Q: The target is a bacterial DUF2283 domain-containing protein.

Target sequence: MAAKLAFQYDREADILHIITSRPPYPEQETEELGDDVIARLNPETGDVESLEVLFFSTRLLRTDLFELPVTADLHRAD

Starting minibinder sequence: SKKIIKKIIKLLKKLVRVKFNKKKAVKTLREIFDLLAELYPKFAANPDLRRKFNQSVAILNSHSDDDYKLFSDNQLDFMYRAAMQILLAIQ

The two are predicted to dock like this:
């Protein structure tokens, strides 16, 4: 059963967590994707498990489309 | 200066990447607070930010980098959040 796409904003850290399958844990590999986005990757498969968007509040003033440097294949959960 | 702020931003990104590695996190936090000290006049008038800065420096001064295991996870989290709040206030 596929995990639901989840968003969690950590106001004090100013990080938007975008969880595609698993939240942050120590064994994940990390990669900076640019534009203040960090990917957390499964250490065995290399799959993106979550994204961390740093300095998220600064994007609230932007008028352009917020693009993440990943592709997605979305399906309804039900 | 804006150059110092850019360095702090790079170090904060590094800290998020290495946050589960306590040895690297402590080293990175020390670098961040050394740079924030150069910007102290920009935030010291704010008593909350001044307190968070002073508490973080006191935590960092309580142990050497070789004794990184003696820093608690709560202390590391406090210092990260303090650095972020100070940076957001001064940029």
């Amino acid at each position: 059963m596929a995990a639901k796409l989840a968003f969690q904003y950590d106001r004090e850290a100013d990080i938007l967590h975008i969880i595609t399958s698993r939240p942050p844990y120590p064994e994940q590999e990390t990669e900076e994707l640019g534009d203040d986005v960090i990917a957390r990757l499964n250490p065995e498969t290399g799959d993106v498990e979550s994204l961390e968007v740093l300095f998220f509040s600064t994007r609230l003033l932007r008028t352009d489309l917020f693009e993440l440097p990943v592709t997605a294949d979305l399906h309804r959960a039900d | 200066s804006k150059k110092i702020i850019k360095k702090i931003i790079k170090l904060l990104k590094k800290l998020v990447r290495v946050k589960f590695n306590k040895k690297k996190a402590v080293k990175t936090l020390r670098e961040i607070f050394d740079l924030l000290a150069e910007l102290y006049p920009k935030f010291a008038a704010n008593p909350d930010l001044r307190r968070k800065f002073n508490q973080s420096v006191a935590i960092l001064n309580s142990h050497s980098d070789d004794d990184y295991k003696l820093f608690s996870d709560n202390q590391l989290d406090f210092m990260y959040r303090a650095a972020m709040q100070i940076l957001l206030a001064i940029q």

Every structure and effect described here comes from computational prediction, not measurement.

The first mutant combines R17Y, K19Y and F20V. Binder R17, on helix 1, hydrogen-bonds to target T30 and touches I38. In the following loop, K19 pairs with target E52 near R40, and F20 lies against target P24, Y25 and P26. How does it compare with the start?

A: It probably underperforms by a wide margin, so the start is kept. The mutant cannot be placed reliably on the target, and no single mutation can be blamed.

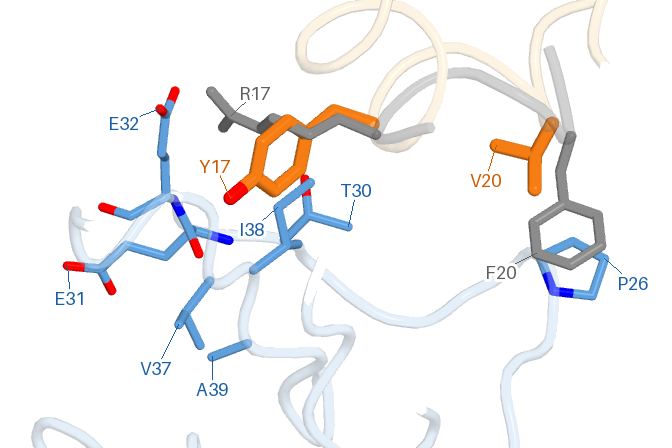
R17Y and F20V overlaid on the earlier pose near target P26, T30 and I38, with old side chains gray, new ones orange and target residues blue. In every panel, a dashed line is a polar contact in that particular model; the description keeps to bonds found in a majority of the models.

Q: Binder I9 on helix 1 and L87 on helix 4 both touch target F55. Do I9K and L87Y undermine what the start does well?

A: No, they are predicted to build on it greatly, and both are carried forward. Each still touches target F55, and K9 adds a salt bridge to target D36. The charge pair and the broader aromatic surface may both help.

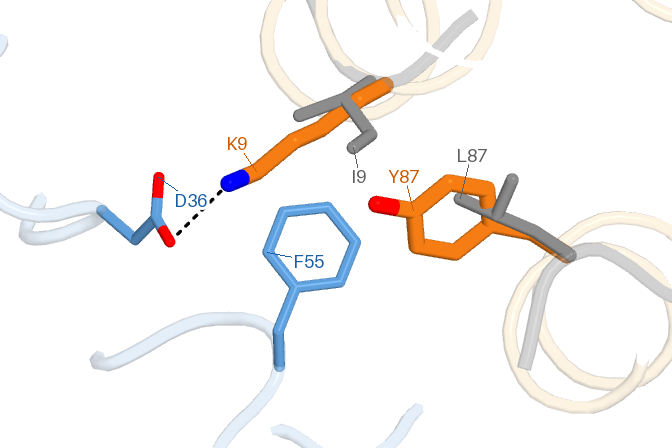
I9K and L87Y beside target D36 and F55.

Q: On helix 4, R81 pairs with target D10 and touches E12, M84 meets target A13 and F55, and L88 rests on target D14. Assess whether R81V, M84Y and L88F damage binding.

A: They do; predicted binding suffers badly. V81 touches target E12 without a salt bridge, Y84 trades target A13 for a hydrogen bond to D14, and F88 only grazes target S57 and T58. Lost charge or added bulk could be responsible.

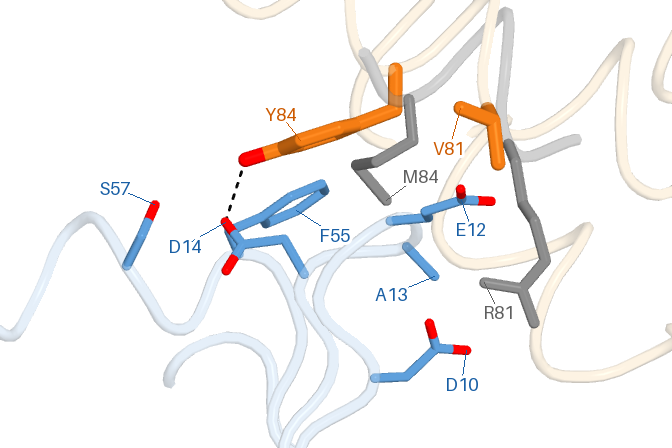
M84Y and R81V with target D10, E12, D14 and F55.

Q: Is binding lost with R81K alone, replacing the arginine that pairs with target D10?

A: No, it is predicted to be preserved, and the best design so far stays unchanged. K81 pairs with target E12 instead, suggesting that either positive side chain suits this acidic patch.

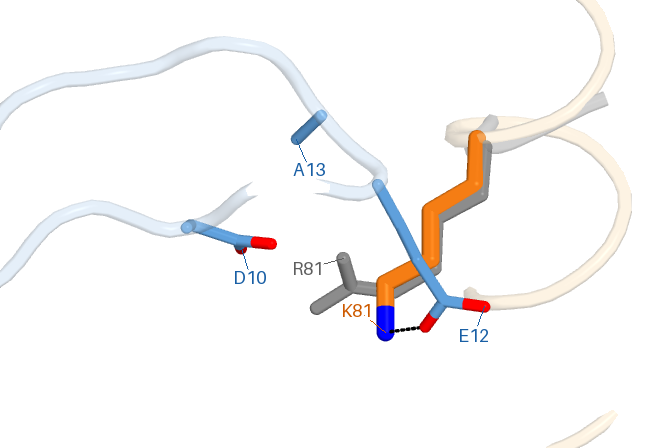
R81K near target D10, E12 and A13.

Q: Binder F20 covers target P24, Y25 and P26. Evaluate F20K against the best design so far.

A: It probably falls far short. K20 reaches the same residues, so the difference presumably lies in the quality of the packing. A flat aromatic ring fits against proline and tyrosine rings in a way that a flexible, charged chain cannot.

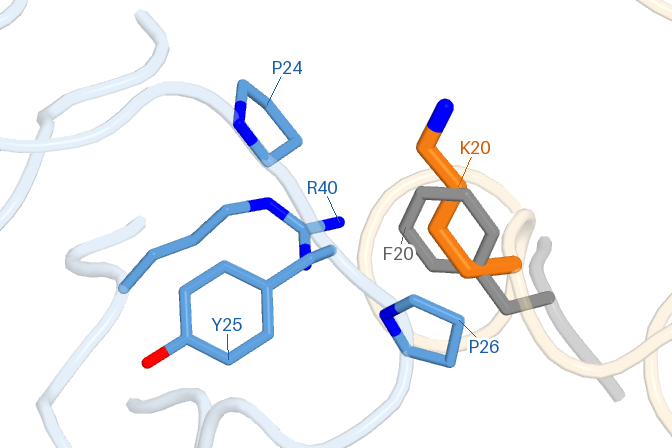
F20K beside target P24, Y25, P26 and R40.

Q: Binder K19 pairs with target E52 while sitting near the like-charged R40, and binder L88 touches target D14. Do K19T and L88I undermine the design?

A: Yes, they are predicted to set it back. T19 only brushes target R40, while I88 touches target D14 and F55, and binder R17 gains a salt bridge to target E32. Losing the pairing with E52 may outweigh those gains and any relief from repulsion.

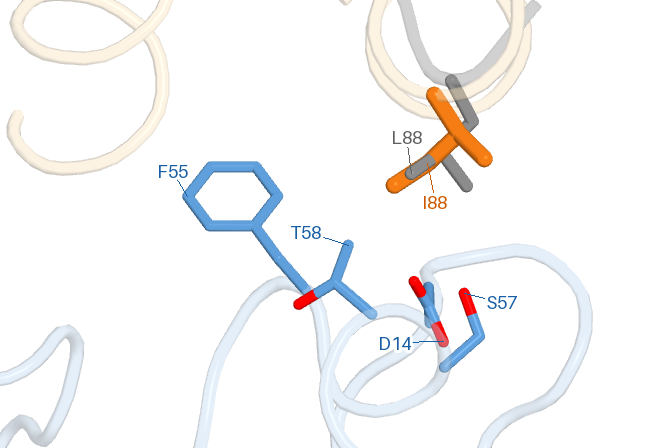
L88I with target D14, F55, S57 and T58.

Q: Binder R17 hydrogen-bonds to target T30 and lies along E32 and I38, while binder R81 pairs with target D10. Assess whether R17N and R81H damage binding.

A: They do; modelled binding suffers severely, and no dependable arrangement of the complex emerges. Both replacements are shorter and largely uncharged, so they may loosen both contacting helices at once.

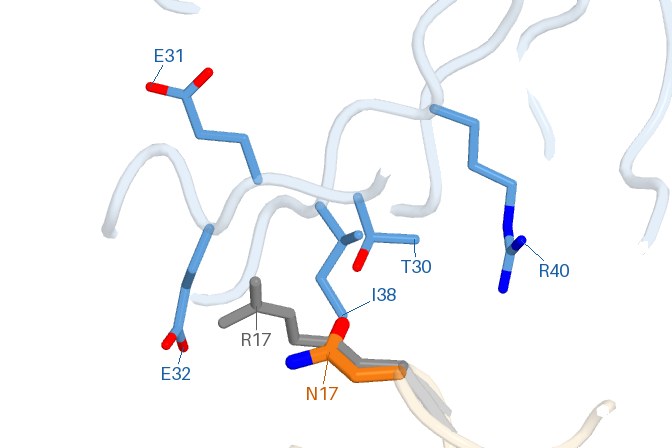
R17N near target T30, E32 and I38.

Q: Is binding lost with R17M, R81K and M84I? These replace the same two arginines, plus the methionine touching target A13 and F55.

A: No, a gain is predicted, and all three are carried forward. M17 lies across target T30, E31, E32 and I38, K81 pairs with target E12, and I84 keeps target A13. Binder K13 also gains a salt bridge to target E32, and V16 reaches target I15. Since R81K alone changes little, the benefit probably involves the other two, perhaps through methionine fitting the strand surface.

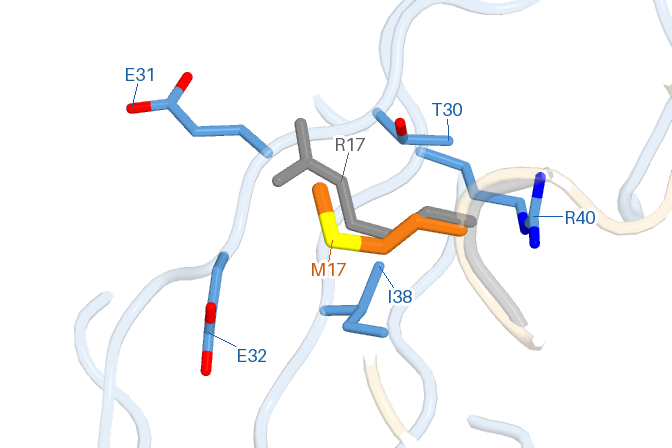
R17M with target T30, E31, E32 and I38.

Q: Binder M17 now covers those strands, F20 the target's P24 to P26 loop, and L88 target D14. Evaluate M17K, F20K and L88V against the best design so far.

A: This mutant probably does far worse. K17 keeps only target E32 and I38, K20 keeps only target P26, and V88 hardly reaches the target. Binder K19 also loses its salt bridge. F20K is costly alone and could explain much of this.

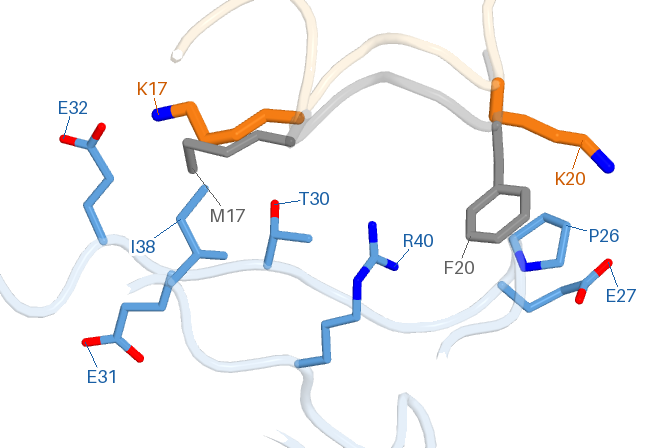
M17K and F20K near target P26, E32 and I38.

Q: Do M17Y and F20V undermine what methionine and phenylalanine achieve on those same strands and loop?

A: Yes, heavily, according to the prediction. Y17 touches target T30 and I38 and hydrogen-bonds to E32, but V20 scarcely meets target P26. Binder V16 also loses its backbone hydrogen bond to target R40. Valine is probably too short to cover the loop, though the tyrosine may share the blame.

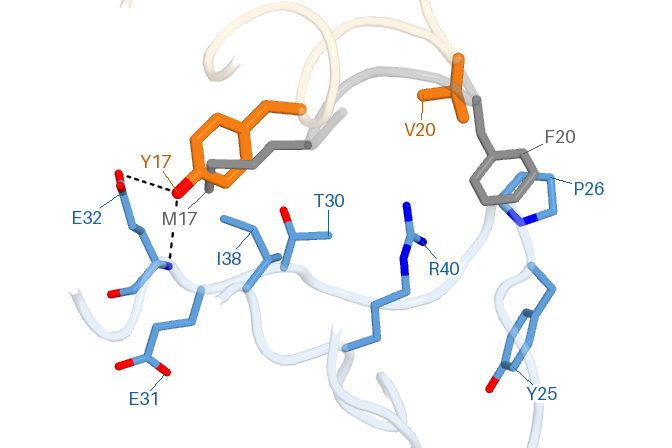
M17Y and F20V with target P26, T30, E32 and I38.

Q: Besides that backbone bond, V16 on helix 1 nestles among target I15, I38 and L54. Assess whether V16W damages binding.

A: It does; binding is expected to suffer. W16 touches target I15, H17 and L54 and hydrogen-bonds to E52, but gives up I38 and the bond to R40. Binder K19 loses its pairing with target E52. The large ring seems to disrupt an arrangement that compact valine allows.

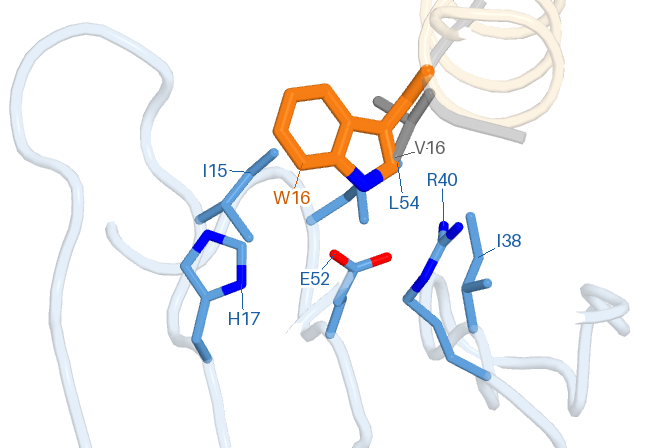
V16W among target I15, H17, E52 and L54.

Q: Binder K9 pairs with target D36 and touches F55, while binder M17 spans target T30 to E32 and I38. Is binding lost with K9F and M17E?

A: Yes, predicted binding declines sharply, leaving no trustworthy placement to inspect. Phenylalanine cannot form the salt bridge, and glutamate would bring negative charge beside target E31 and E32. Either could contribute.

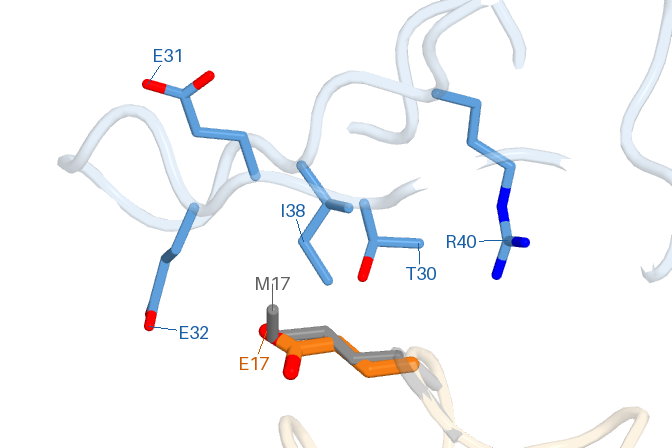
M17E near target T30, E31, E32 and I38.

Q: Y80 on helix 4 rests against target A13. Evaluate Y80L against the best design so far.

A: It probably outperforms that design, and it is carried forward. L80 only skims target A13, but binder K81 now touches that alanine, and binder Q85 hydrogen-bonds to the backbone of target E12. The smaller side chain may let its neighbours settle against this loop.

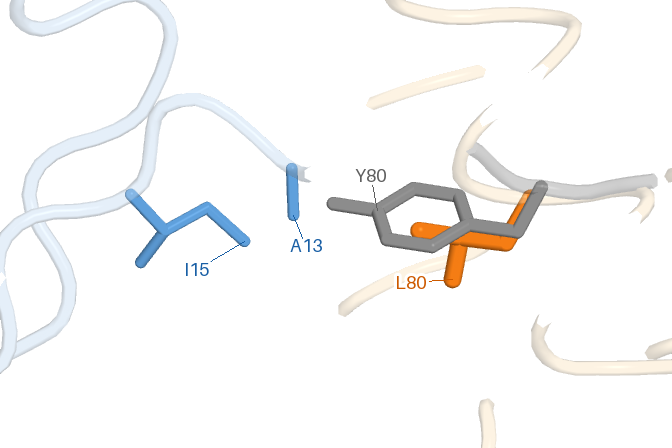
Y80L beside target A13 and I15.

Q: Binder K9 holds target D36 and F55, F20 covers the target's proline loop, and Q85 has that new hydrogen bond. Do K9N, F20E and Q85K undermine this?

A: Yes, a large setback is predicted. N9 loses the salt bridge and just grazes target F55, while K85 makes no consistent contact. E20 stays against the loop, but its charge probably suits those rings poorly. The three effects cannot be separated.

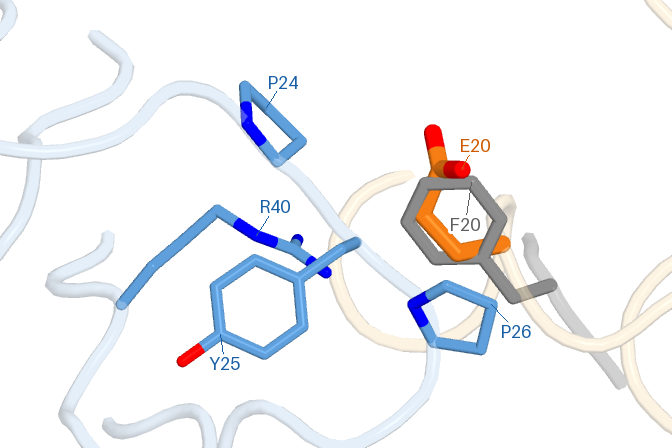
F20E with target P24, Y25 and P26.

Q: K13 on helix 1 forms salt bridges with target E32 and D36 and touches L54. Binder F20 covers the proline loop, and K81 meets target E12 and A13. Assess whether K13P, F20G and K81V damage binding.

A: They do; computed binding suffers greatly, and the binder's position becomes uncertain. Proline may distort helix 1, glycine removes the ring, and two positive charges facing acidic residues disappear.

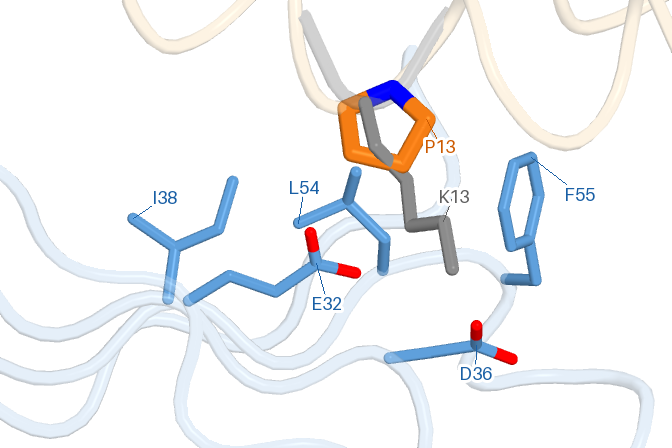
K13P overlaid on the earlier pose near target E32, D36 and L54.

Q: Is binding lost with K9L and F20S, replacing the lysine at target D36 and F55 and the ring at target P24 to P26?

A: Yes, it is predicted to decline steeply. L9 keeps target F55 without the salt bridge, and S20 reaches only target P26. Binder K13 also loses its pairing with target E32. Reduced loop coverage and lost charge pairs probably add up.

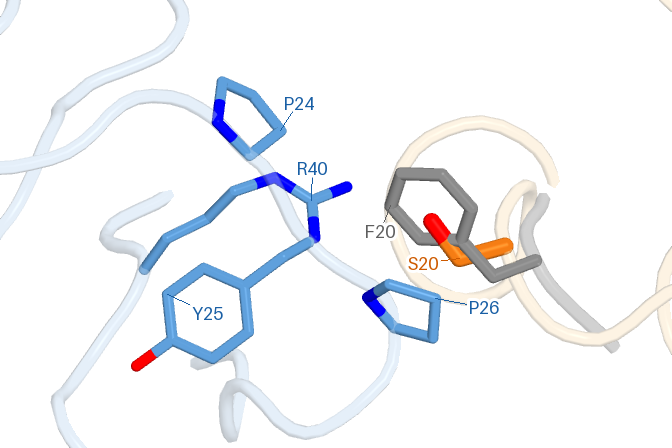
F20S near target P24, Y25 and P26.

Q: Binder Y87 leans on target F55. Evaluate Y87E against the best design so far.

A: It probably underperforms. E87 makes only glancing contact with target F55, and binder K13 no longer rests against target E32. A carboxylate is likely a poorer partner for phenylalanine than another aromatic ring is.

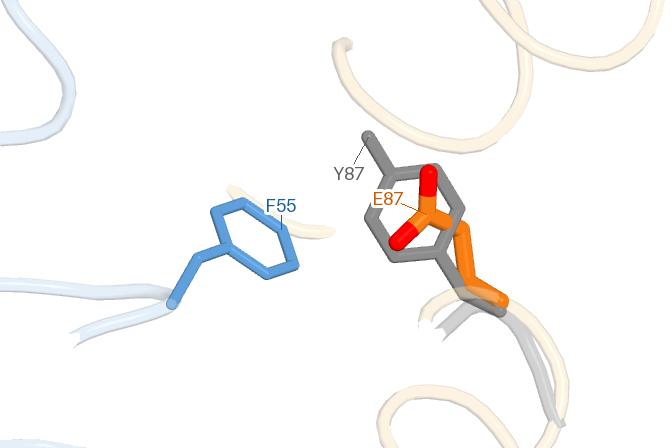
Y87E beside target F55.

Q: Does V16Y undermine the valine's fit against target I15, I38 and L54, with its backbone bond to R40?

A: Yes, the predicted loss is large. Y16 keeps target I15 and L54 and hydrogen-bonds to the backbone of A13, but loses I38 and the R40 bond. Binder K81 loses target A13, and Q85 its hydrogen bond. As with tryptophan, a new polar contact apparently cannot compensate for the extra bulk.

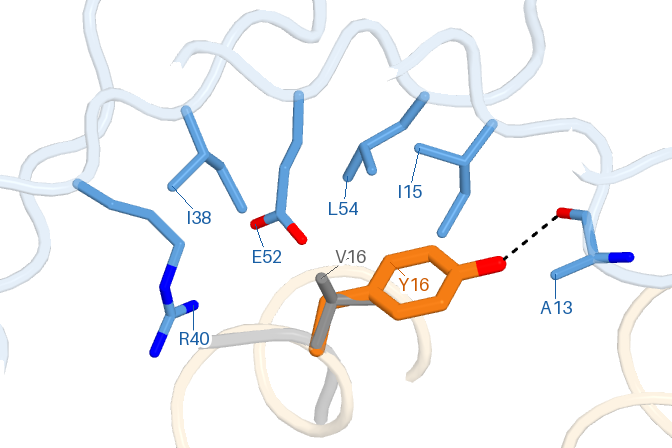
V16Y among target A13, I15, I38, R40 and L54.

Q: Which design ranks best overall?

A: The one carrying I9K, R17M, Y80L, R81K, M84I and L87Y. It is predicted to bind far better than the start, with a confidently modelled interface.

Its sequence: SKKIIKKIKKLLKKLVMVKFNKKKAVKTLREIFDLLAELYPKFAANPDLRRKFNQSVAILNSHSDDDYKLFSDNQLDFMLKAAIQIYLAIQ

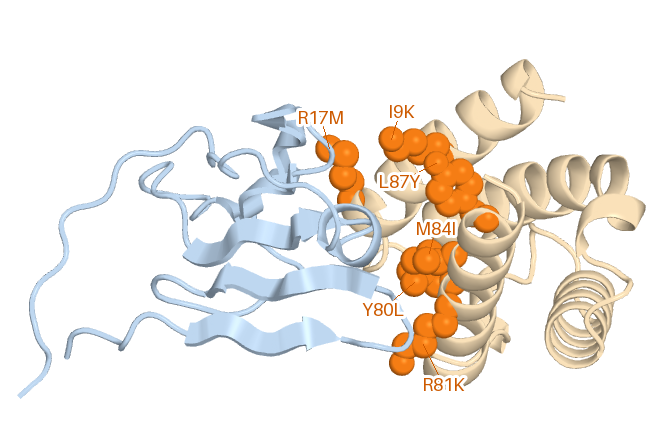
The final complex, with the target pale blue, the binder pale orange and side chains that differ from the start as orange spheres.

Q: What does this target want from a binder?

A: The predictions favor close nonpolar packing bordered by positive charges. They favor a compact valine at binder position 16, against target I15, I38 and L54, and phenylalanine at 20, against target P24, Y25 and P26. Methionine at 17 suits the strands around target T30 and I38, though it is never tested alone. Binder K9, L12 and Y87 surround target F55, while I84 and L88 cover target A13 and D14. At position 80, leucine is preferred to tyrosine despite making little contact.

Around that packing, binder K9 pairs with target D36, K13 with target E32 and D36, and K19 with target E52. Either lysine or arginine serves at 81, facing target D10 and E12.

The clearest things to avoid, judging from single mutations, are large aromatics at 16, lysine at 20 and glutamate at 87. Every mutant replacing F20 ranks far lower. Combined mutations also suggest, less firmly, avoiding negative charge at 17, proline within helix 1 and removal of the charges that form salt bridges.